# Reading an interface: a minibinder for a DUF6508 protein

Our target was a DUF6508 domain-containing protein from Evansella, or possibly one domain of it.

Target sequence: MKNIKEVISYLKYFEDEYRTFYHWDPHERSSEGNIKLSYPKYDDRLNCFINAIYKSGLLMDDYAAHYKGGFTGLTPEKISAADIKELRGMLTFIIRAERFSEGSWAHAAKDKLFYYILKRLNELYKKKK

Starting minibinder, 71 residues: NDVEFKDEYELEKYRQDAFVMADYLSQNGLDVAFYREEHIEIFKEFVEENDGNLDSELFLEKVKEYFKRHQ

Folding the sequences together gives this model.
Amino acid sequence: MKNIKEVISYLKYFEDEYRTFYHWDPHERSSEGNIKLSYPKYDDRLNCFINAIYKSGLLMDDYAAHYKGGFTGLTPEKISAADIKELRGMLTFIIRAERFSEGSWAHAAKDKLFYYILKRLNELYKKKK
Amino acid sequence: NDVEFKDEYELEKYRQDAFVMADYLSQNGLDVAFYREEHIEIFKEFVEENDGNLDSELFLEKVKEYFKRHQ
């Protein structure tokens, strides 16, 4: 795995209680007046974090075998107790969920799921030394 | 994609259904990576056919079969 320090460096970004991670643009409407499906507009730093995750090797293709909790299972207690494979599974689930459930990254940022995952990753990274 | 909504209520319901389905798939060890809005509509059809019961083995079998075909 590469660039783990870069990924962990985002702890301060997600810890900031007053940071805006995303916003929704006004609805786009069809010629018939119907509302079109859209995505959140993510903060540039959040997009950089997602790119850092993709480059780190933390994501795993078989993630669904290592984490079977959904969003419901992403609690501070469960995250703080995760081993490295489960933690990577949690992370991969969130990252891949955006294409299916628009706003999954927003949810993870707002509810501090990325913060708790990075906090746990940092703990595991330090123990490896 | 041609998915459109009459109003904000229908859009919010769609997003809630997508969130519920992603949660369900993960809890059953299924990958969410290839999901599209059409998968949400098919999931809702399976739920309706199963009288809203997400915990039945029949419902889970239908979901797994669908996703097997679309991986």

The site combined helical target residues, including Y63, F93, R96 and F100, with loops around target I35 and F71. Every structure and outcome here was computed, and none has been tested experimentally.

Each design was made from the best so far, the working design, and compared with it. Residues are the binder's unless marked as the target's.

## 1. E37A/E57K

We began with E37 in helix 2 and E57 in helix 3, neither in steady contact with the target. So here's the deal with E37A/E57K: it was predicted to bind better. The new residues made no steady contact either, and R15 lost a hydrogen bond to the target S38 backbone, so the contacts don't explain the gain. Both changes were carried forward.

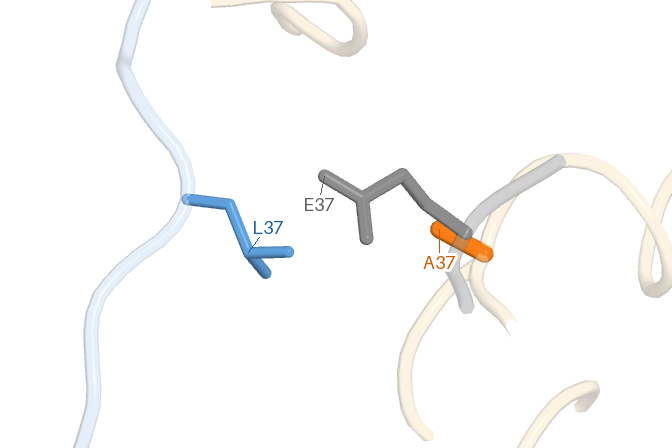
E37A near target L37, with the old side chain gray, the new one orange and target residues blue. Throughout, dashed lines are the polar contacts of just the one model drawn; the description keeps to bonds found in a majority of the models.

## 2. D23P

D23, in helix 1, hydrogen-bonded to target T72 and the backbone of target F71 and T72. For predicted binding, D23P was highly detrimental. No reliable binding arrangement emerged. Proline cannot make those side-chain bonds, and it may also have distorted the helix.

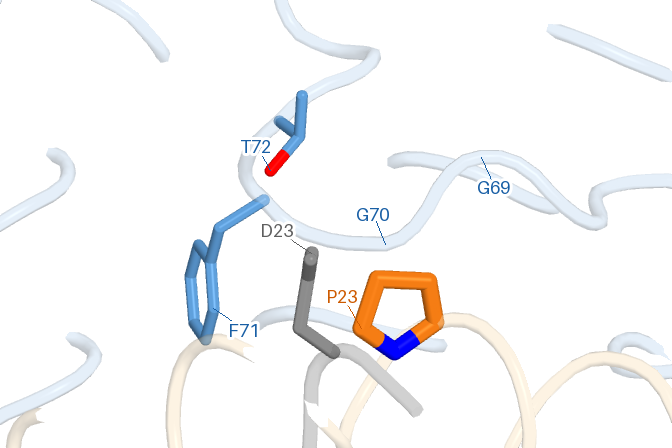
D23P laid onto the earlier design's pose, beside target G69, G70, F71 and T72.

## 3. S26T/L30F

S26, in helix 1, hydrogen-bonded to the target G70 backbone and rested against target F93, while loop residue L30 grazed target Y63 and A64. When S26T/L30F was introduced, the modelled complex was weaker. F30 stayed peripheral. T26 hydrogen-bonded to target Y63 instead of G70, and D31 lost its own bond to that tyrosine. This rearrangement may have been costly, though neither change was tested alone.

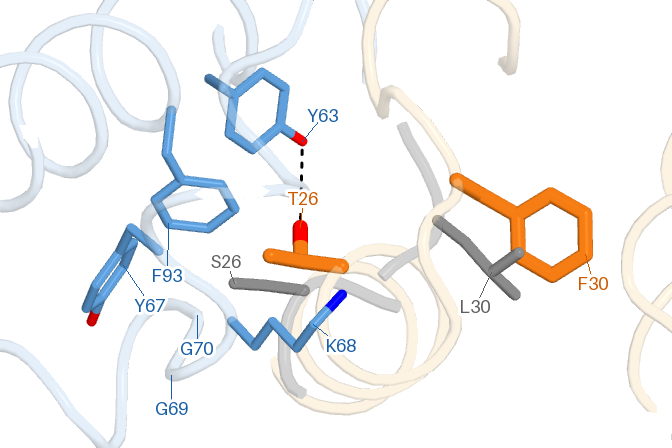
S26T/L30F with target Y63, Y67, K68, G69, G70 and F93.

## 4. D23A

Next came alanine at D23, the hydrogen-bonding partner of target F71 and T72. This variant was predicted to bind far worse, and it could not be placed with confidence. Alanine suits a helix well, so the simplest explanation for both substitutions here was the missing carboxylate, which can accept hydrogen bonds from a loop's backbone amides.

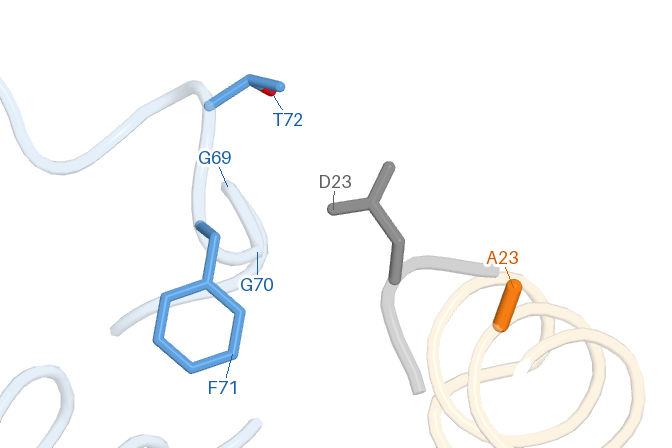
D23A beside target G69, G70, F71 and T72.

## 5. E4D/L30T

E4, in the opening loop, hydrogen-bonded to target S30 and touched target N34, close to the like charge of target E32. L30 only brushed target Y63 and A64. For computed binding, E4D/L30T was detrimental. D4 kept the N34 contact but lost the hydrogen bond, perhaps because aspartate is shorter. T30 remained marginal, but replacing the leucine could also have contributed.

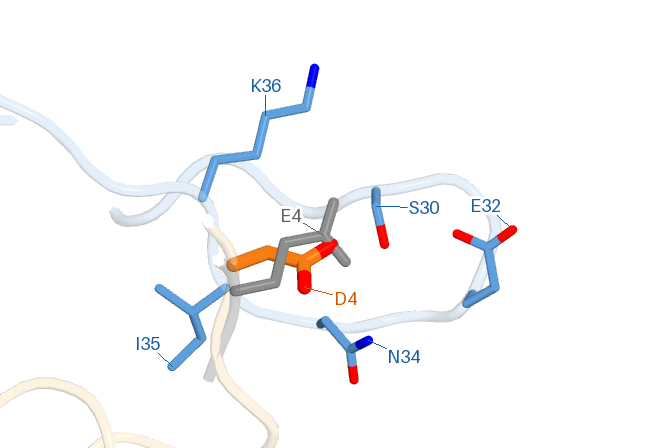
E4D with target S30, E32, N34, I35 and K36.

## 6. G29L

G29, in the loop after helix 1, lay just within reach of target A64 and K68. When G29L was introduced, the predicted complex was much weaker, with no dependable placement. Such light contacts hardly explain that. Glycine allows backbone angles that leucine disfavors, and this turn may have needed them.

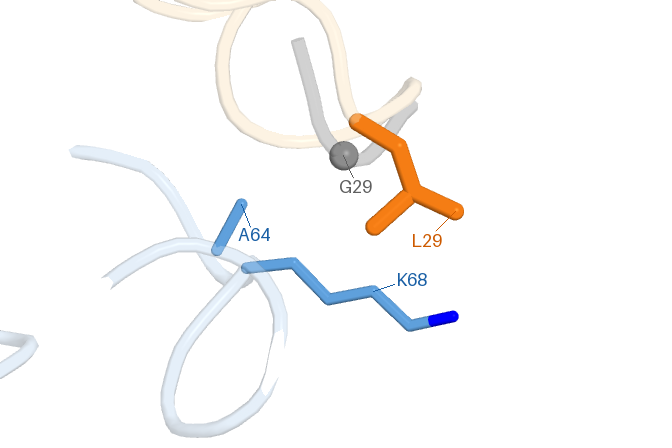
G29L near target A64 and K68.

## 7. A22V/D31L

A22, in helix 1, sat against target F100. Loop residue D31 touched and hydrogen-bonded to target Y63 and formed a salt bridge with target R96. Here's the deal with A22V/D31L: it was expected to bind far worse. V22 touched target F100 and S101, and L31 touched target Y63 and A64, but the polar links of D31 were gone. Their loss was a plausible cause, although the valine may have shared the blame.

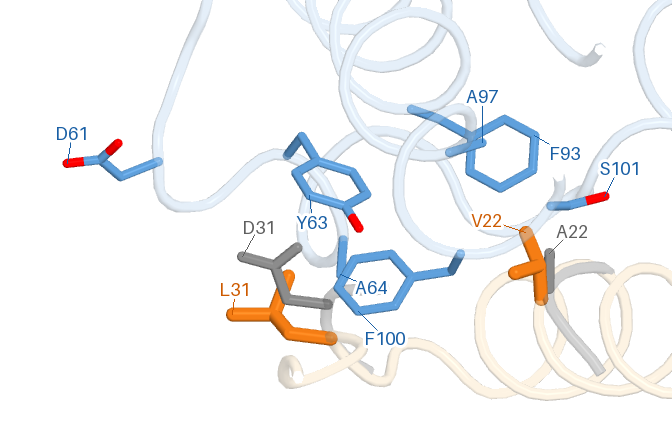
A22V/D31L with target D61, Y63, A64, F93, A97, F100 and S101.

## 8. S26E

We returned to S26, which met the target G70 backbone and target F93. For modelled binding, S26E was severely detrimental, leaving the binder's position uncertain. A long, charged side chain probably fitted poorly between the loop and the aromatic ring, consistent with the milder setback for the threonine design.

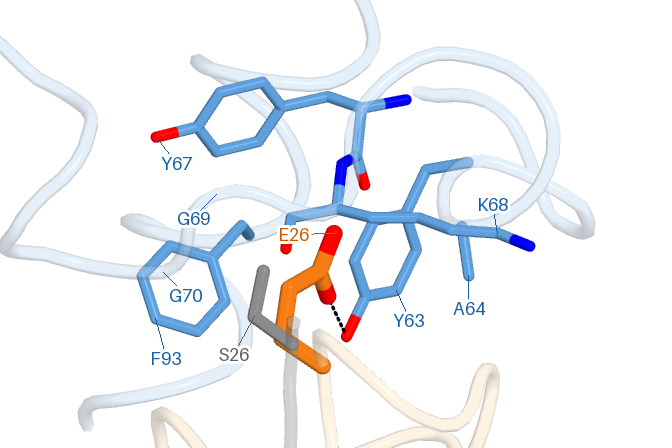
S26E with target Y63, A64, Y67, K68, G69, G70 and F93.

## 9. D31V

This time D31, the partner of target Y63 and R96, changed alone. When D31V was introduced, the computed complex was far weaker and had no trustworthy geometry. Like leucine, valine offers neither a negative charge nor a side-chain hydrogen bond, suggesting that this spot needed polar chemistry.

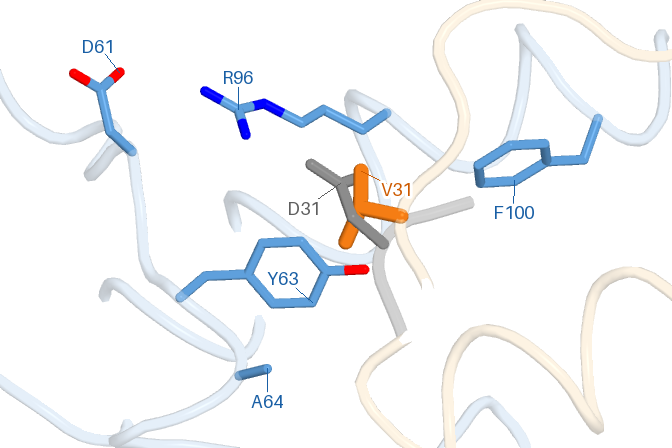
D31V with target D61, Y63, A64, R96 and F100.

## 10. K6L/A22L

K6, in the opening loop, skimmed target N34, and A22 lay against target F100. The K6L/A22L variant was predicted to bind much worse, with no convincing docked structure. Both designs that enlarged A22 had now fared badly, hinting at limited room, but each carried a second change.

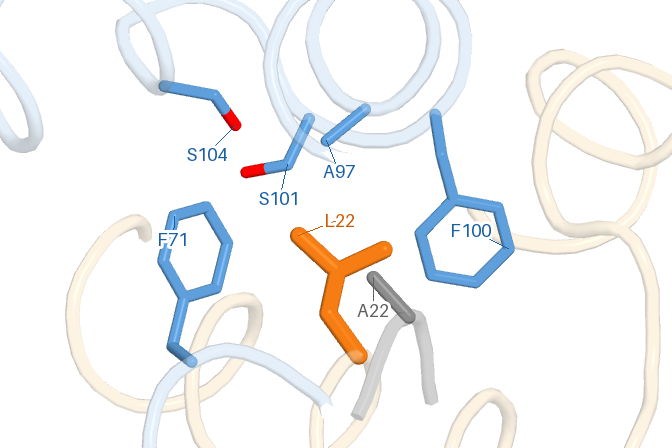
A22L with target F71, A97, F100, S101 and S104.

## 11. F5R/F19Y

F5, in the opening loop, made a backbone-to-backbone hydrogen bond with target I35 and nestled against target I35 and L37. F19, in helix 1, contacted target F71 and H107. For predicted binding, F5R/F19Y was strongly detrimental, and the binder could not be reliably positioned. Arginine may have suited the hydrophobic patch poorly, or the tyrosine hydroxyl may have lacked room. This pairing could not tell us which.

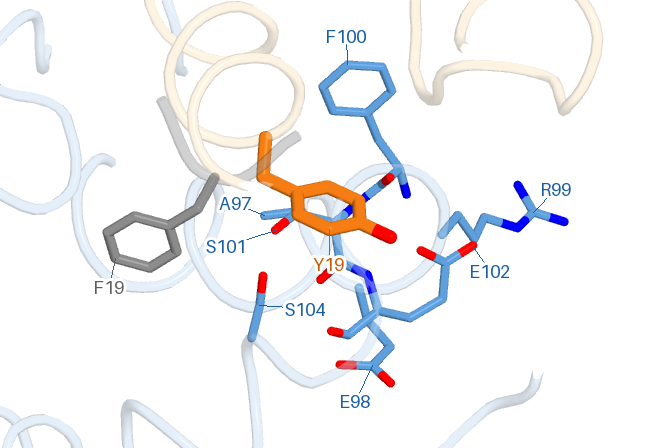
F19Y laid onto the earlier design's pose, with target A97, E98, R99, F100, S101, E102 and S104.

## 12. D7A/S26W

D7, in the opening loop, lightly touched target I35, while S26 sat between target G70 and F93. When D7A/S26W was introduced, the modelled complex was much weaker, with no well-defined arrangement. Crowding by tryptophan would fit the other results at position 26, though D7A was never tested separately.

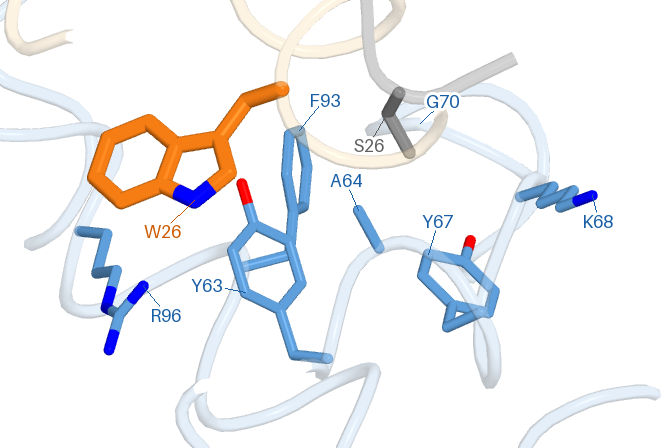
S26W laid onto the earlier design's pose, with target Y63, A64, Y67, K68, G70, F93 and R96.

## 13. F34D

F34, in helix 2, had no lasting target contact. So here's the deal with F34D: it was predicted to bind far better. D34 had no lasting contact either, although R15 regained its hydrogen bond to the target S38 backbone. The contacts hardly account for so large a gain. Aspartate often stabilizes a helix's first turn, and it may have steadied the neighboring interface residues. This became the working design.

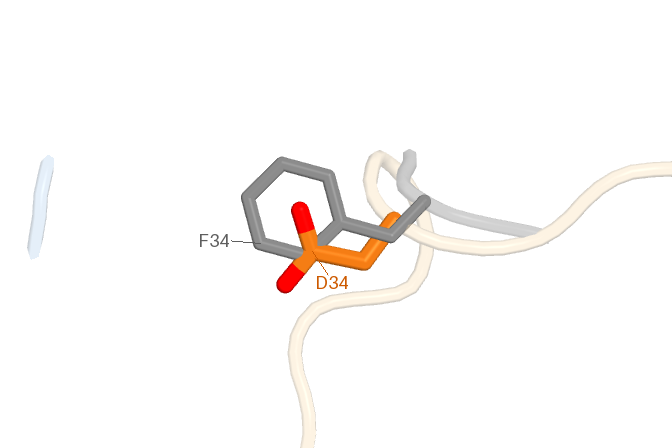
F34D, with no target residue close enough to be drawn.

## 14. V32F

V32, at the start of helix 2, hydrogen-bonded through its backbone to target Y63 and lay against target F93, R96 and A97. For computed binding, V32F was roughly neutral. F32 contacted target Y63, F93, A97 and F100, but the hydrogen bond disappeared, as did the contact between A22 and target F100. Gains and losses may have cancelled, and the valine stayed.

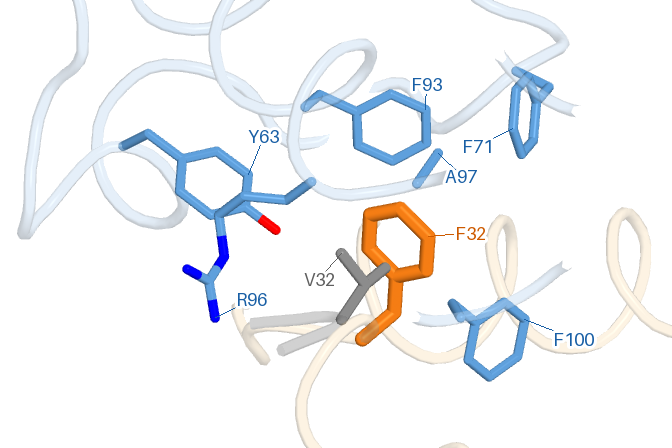
V32F with target Y63, F71, F93, R96, A97 and F100.

## 15. E10Q

E10, in helix 1, did not steadily touch the target. When E10Q was introduced, the predicted complex was tighter. Q10 made no steady contact either. Elsewhere, A22 reached target F71, and S26 gained contact with target K68 and a hydrogen bond to the target G69 backbone, while other contacts, including the regained R15 bond, were lost. Removing the charge probably acted indirectly. The change joined the working design.

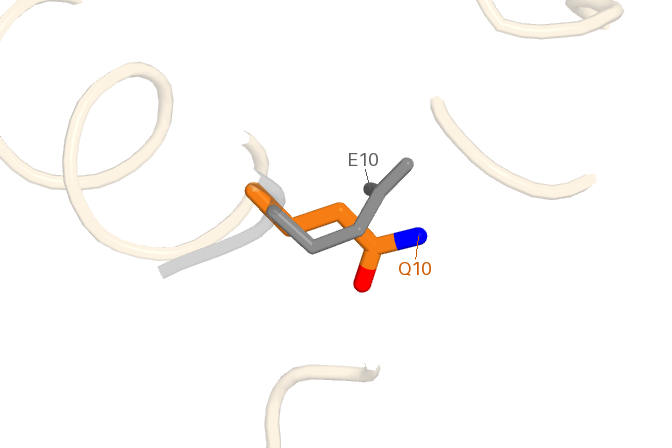
E10Q, with no target residue near enough to be shown.

## 16. Y35I

Y35, in helix 2, leaned on target F100. The Y35I variant was expected to bind far worse. I35 on the binder still touched target F100, but A22 lost target F71 and F93, and S26 lost target K68. The broad aromatic ring may have supported the surrounding interface in a way that a smaller, branched side chain could not.

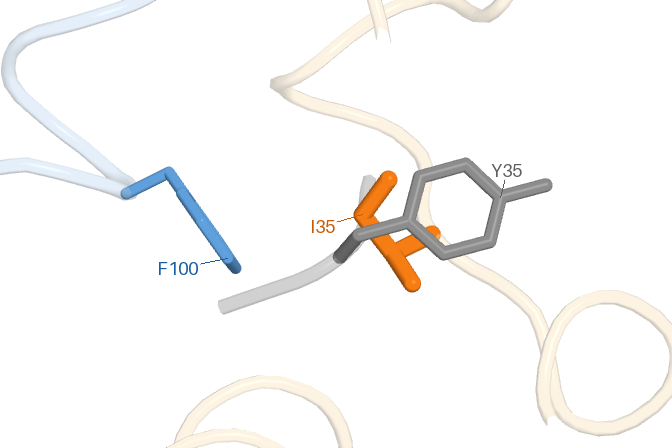
Y35I beside target F100.

## 17. F19V

F19 lay against target F71 and H107. For predicted binding, F19V was about neutral. V19 kept the F71 contact and gave up H107, suggesting that a smaller hydrophobic side chain sufficed. The working design retained its phenylalanine.

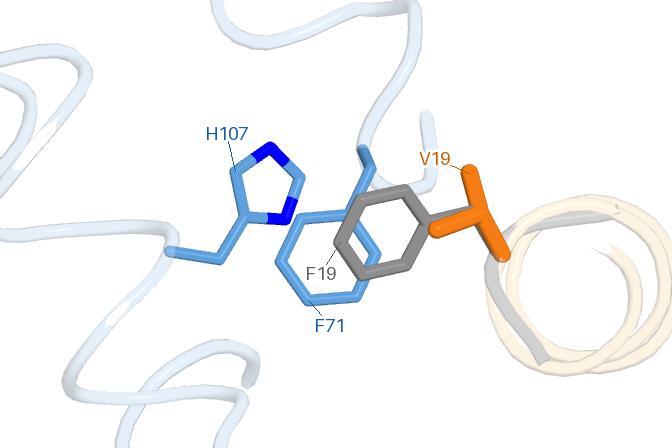
F19V with target F71 and H107.

## What this target wants

The best design overall came from design 15 and carried E10Q/F34D/E37A/E57K. Its modelled interface was confident, and it was predicted to bind far better than the start.

Final sequence: NDVEFKDEYQLEKYRQDAFVMADYLSQNGLDVADYRAEHIEIFKEFVEENDGNLDSKLFLEKVKEYFKRHQ

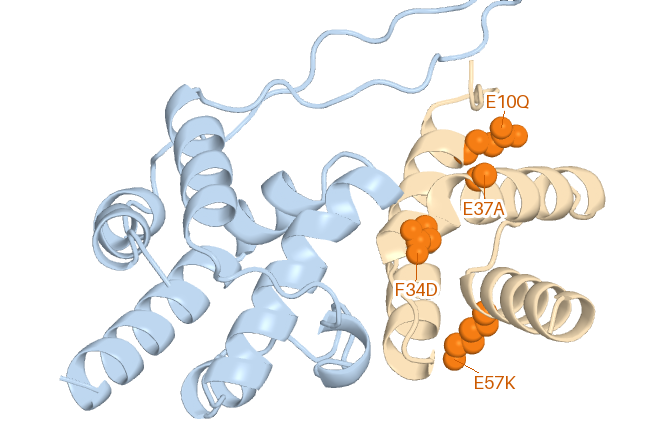
The whole final complex, with the target pale blue, the binder pale orange and side chains that differ from the start as orange spheres.

The predictions favored aspartates at positions 23 and 31, the first hydrogen-bonding to target F71 and T72, the second pairing with target Y63 and R96. They favored a small serine at 26, glycine at 29 and, less certainly, alanine at 22.

Around target F100, the final model placed M21, A22, L25, V32, Y35 and H39, with R36 forming a salt bridge to target E102. Tyrosine was much preferred to isoleucine at 35, while positions 19 and 32 accepted either valine or phenylalanine. E4 and F5 held the target loop from S30 to L37, though their importance was never isolated.

The predictions argued against removing the interface aspartates, enlarging the small residues or replacing the turn's glycine. They favored preserving that contact surface and tuning residues outside it, where every retained change lay.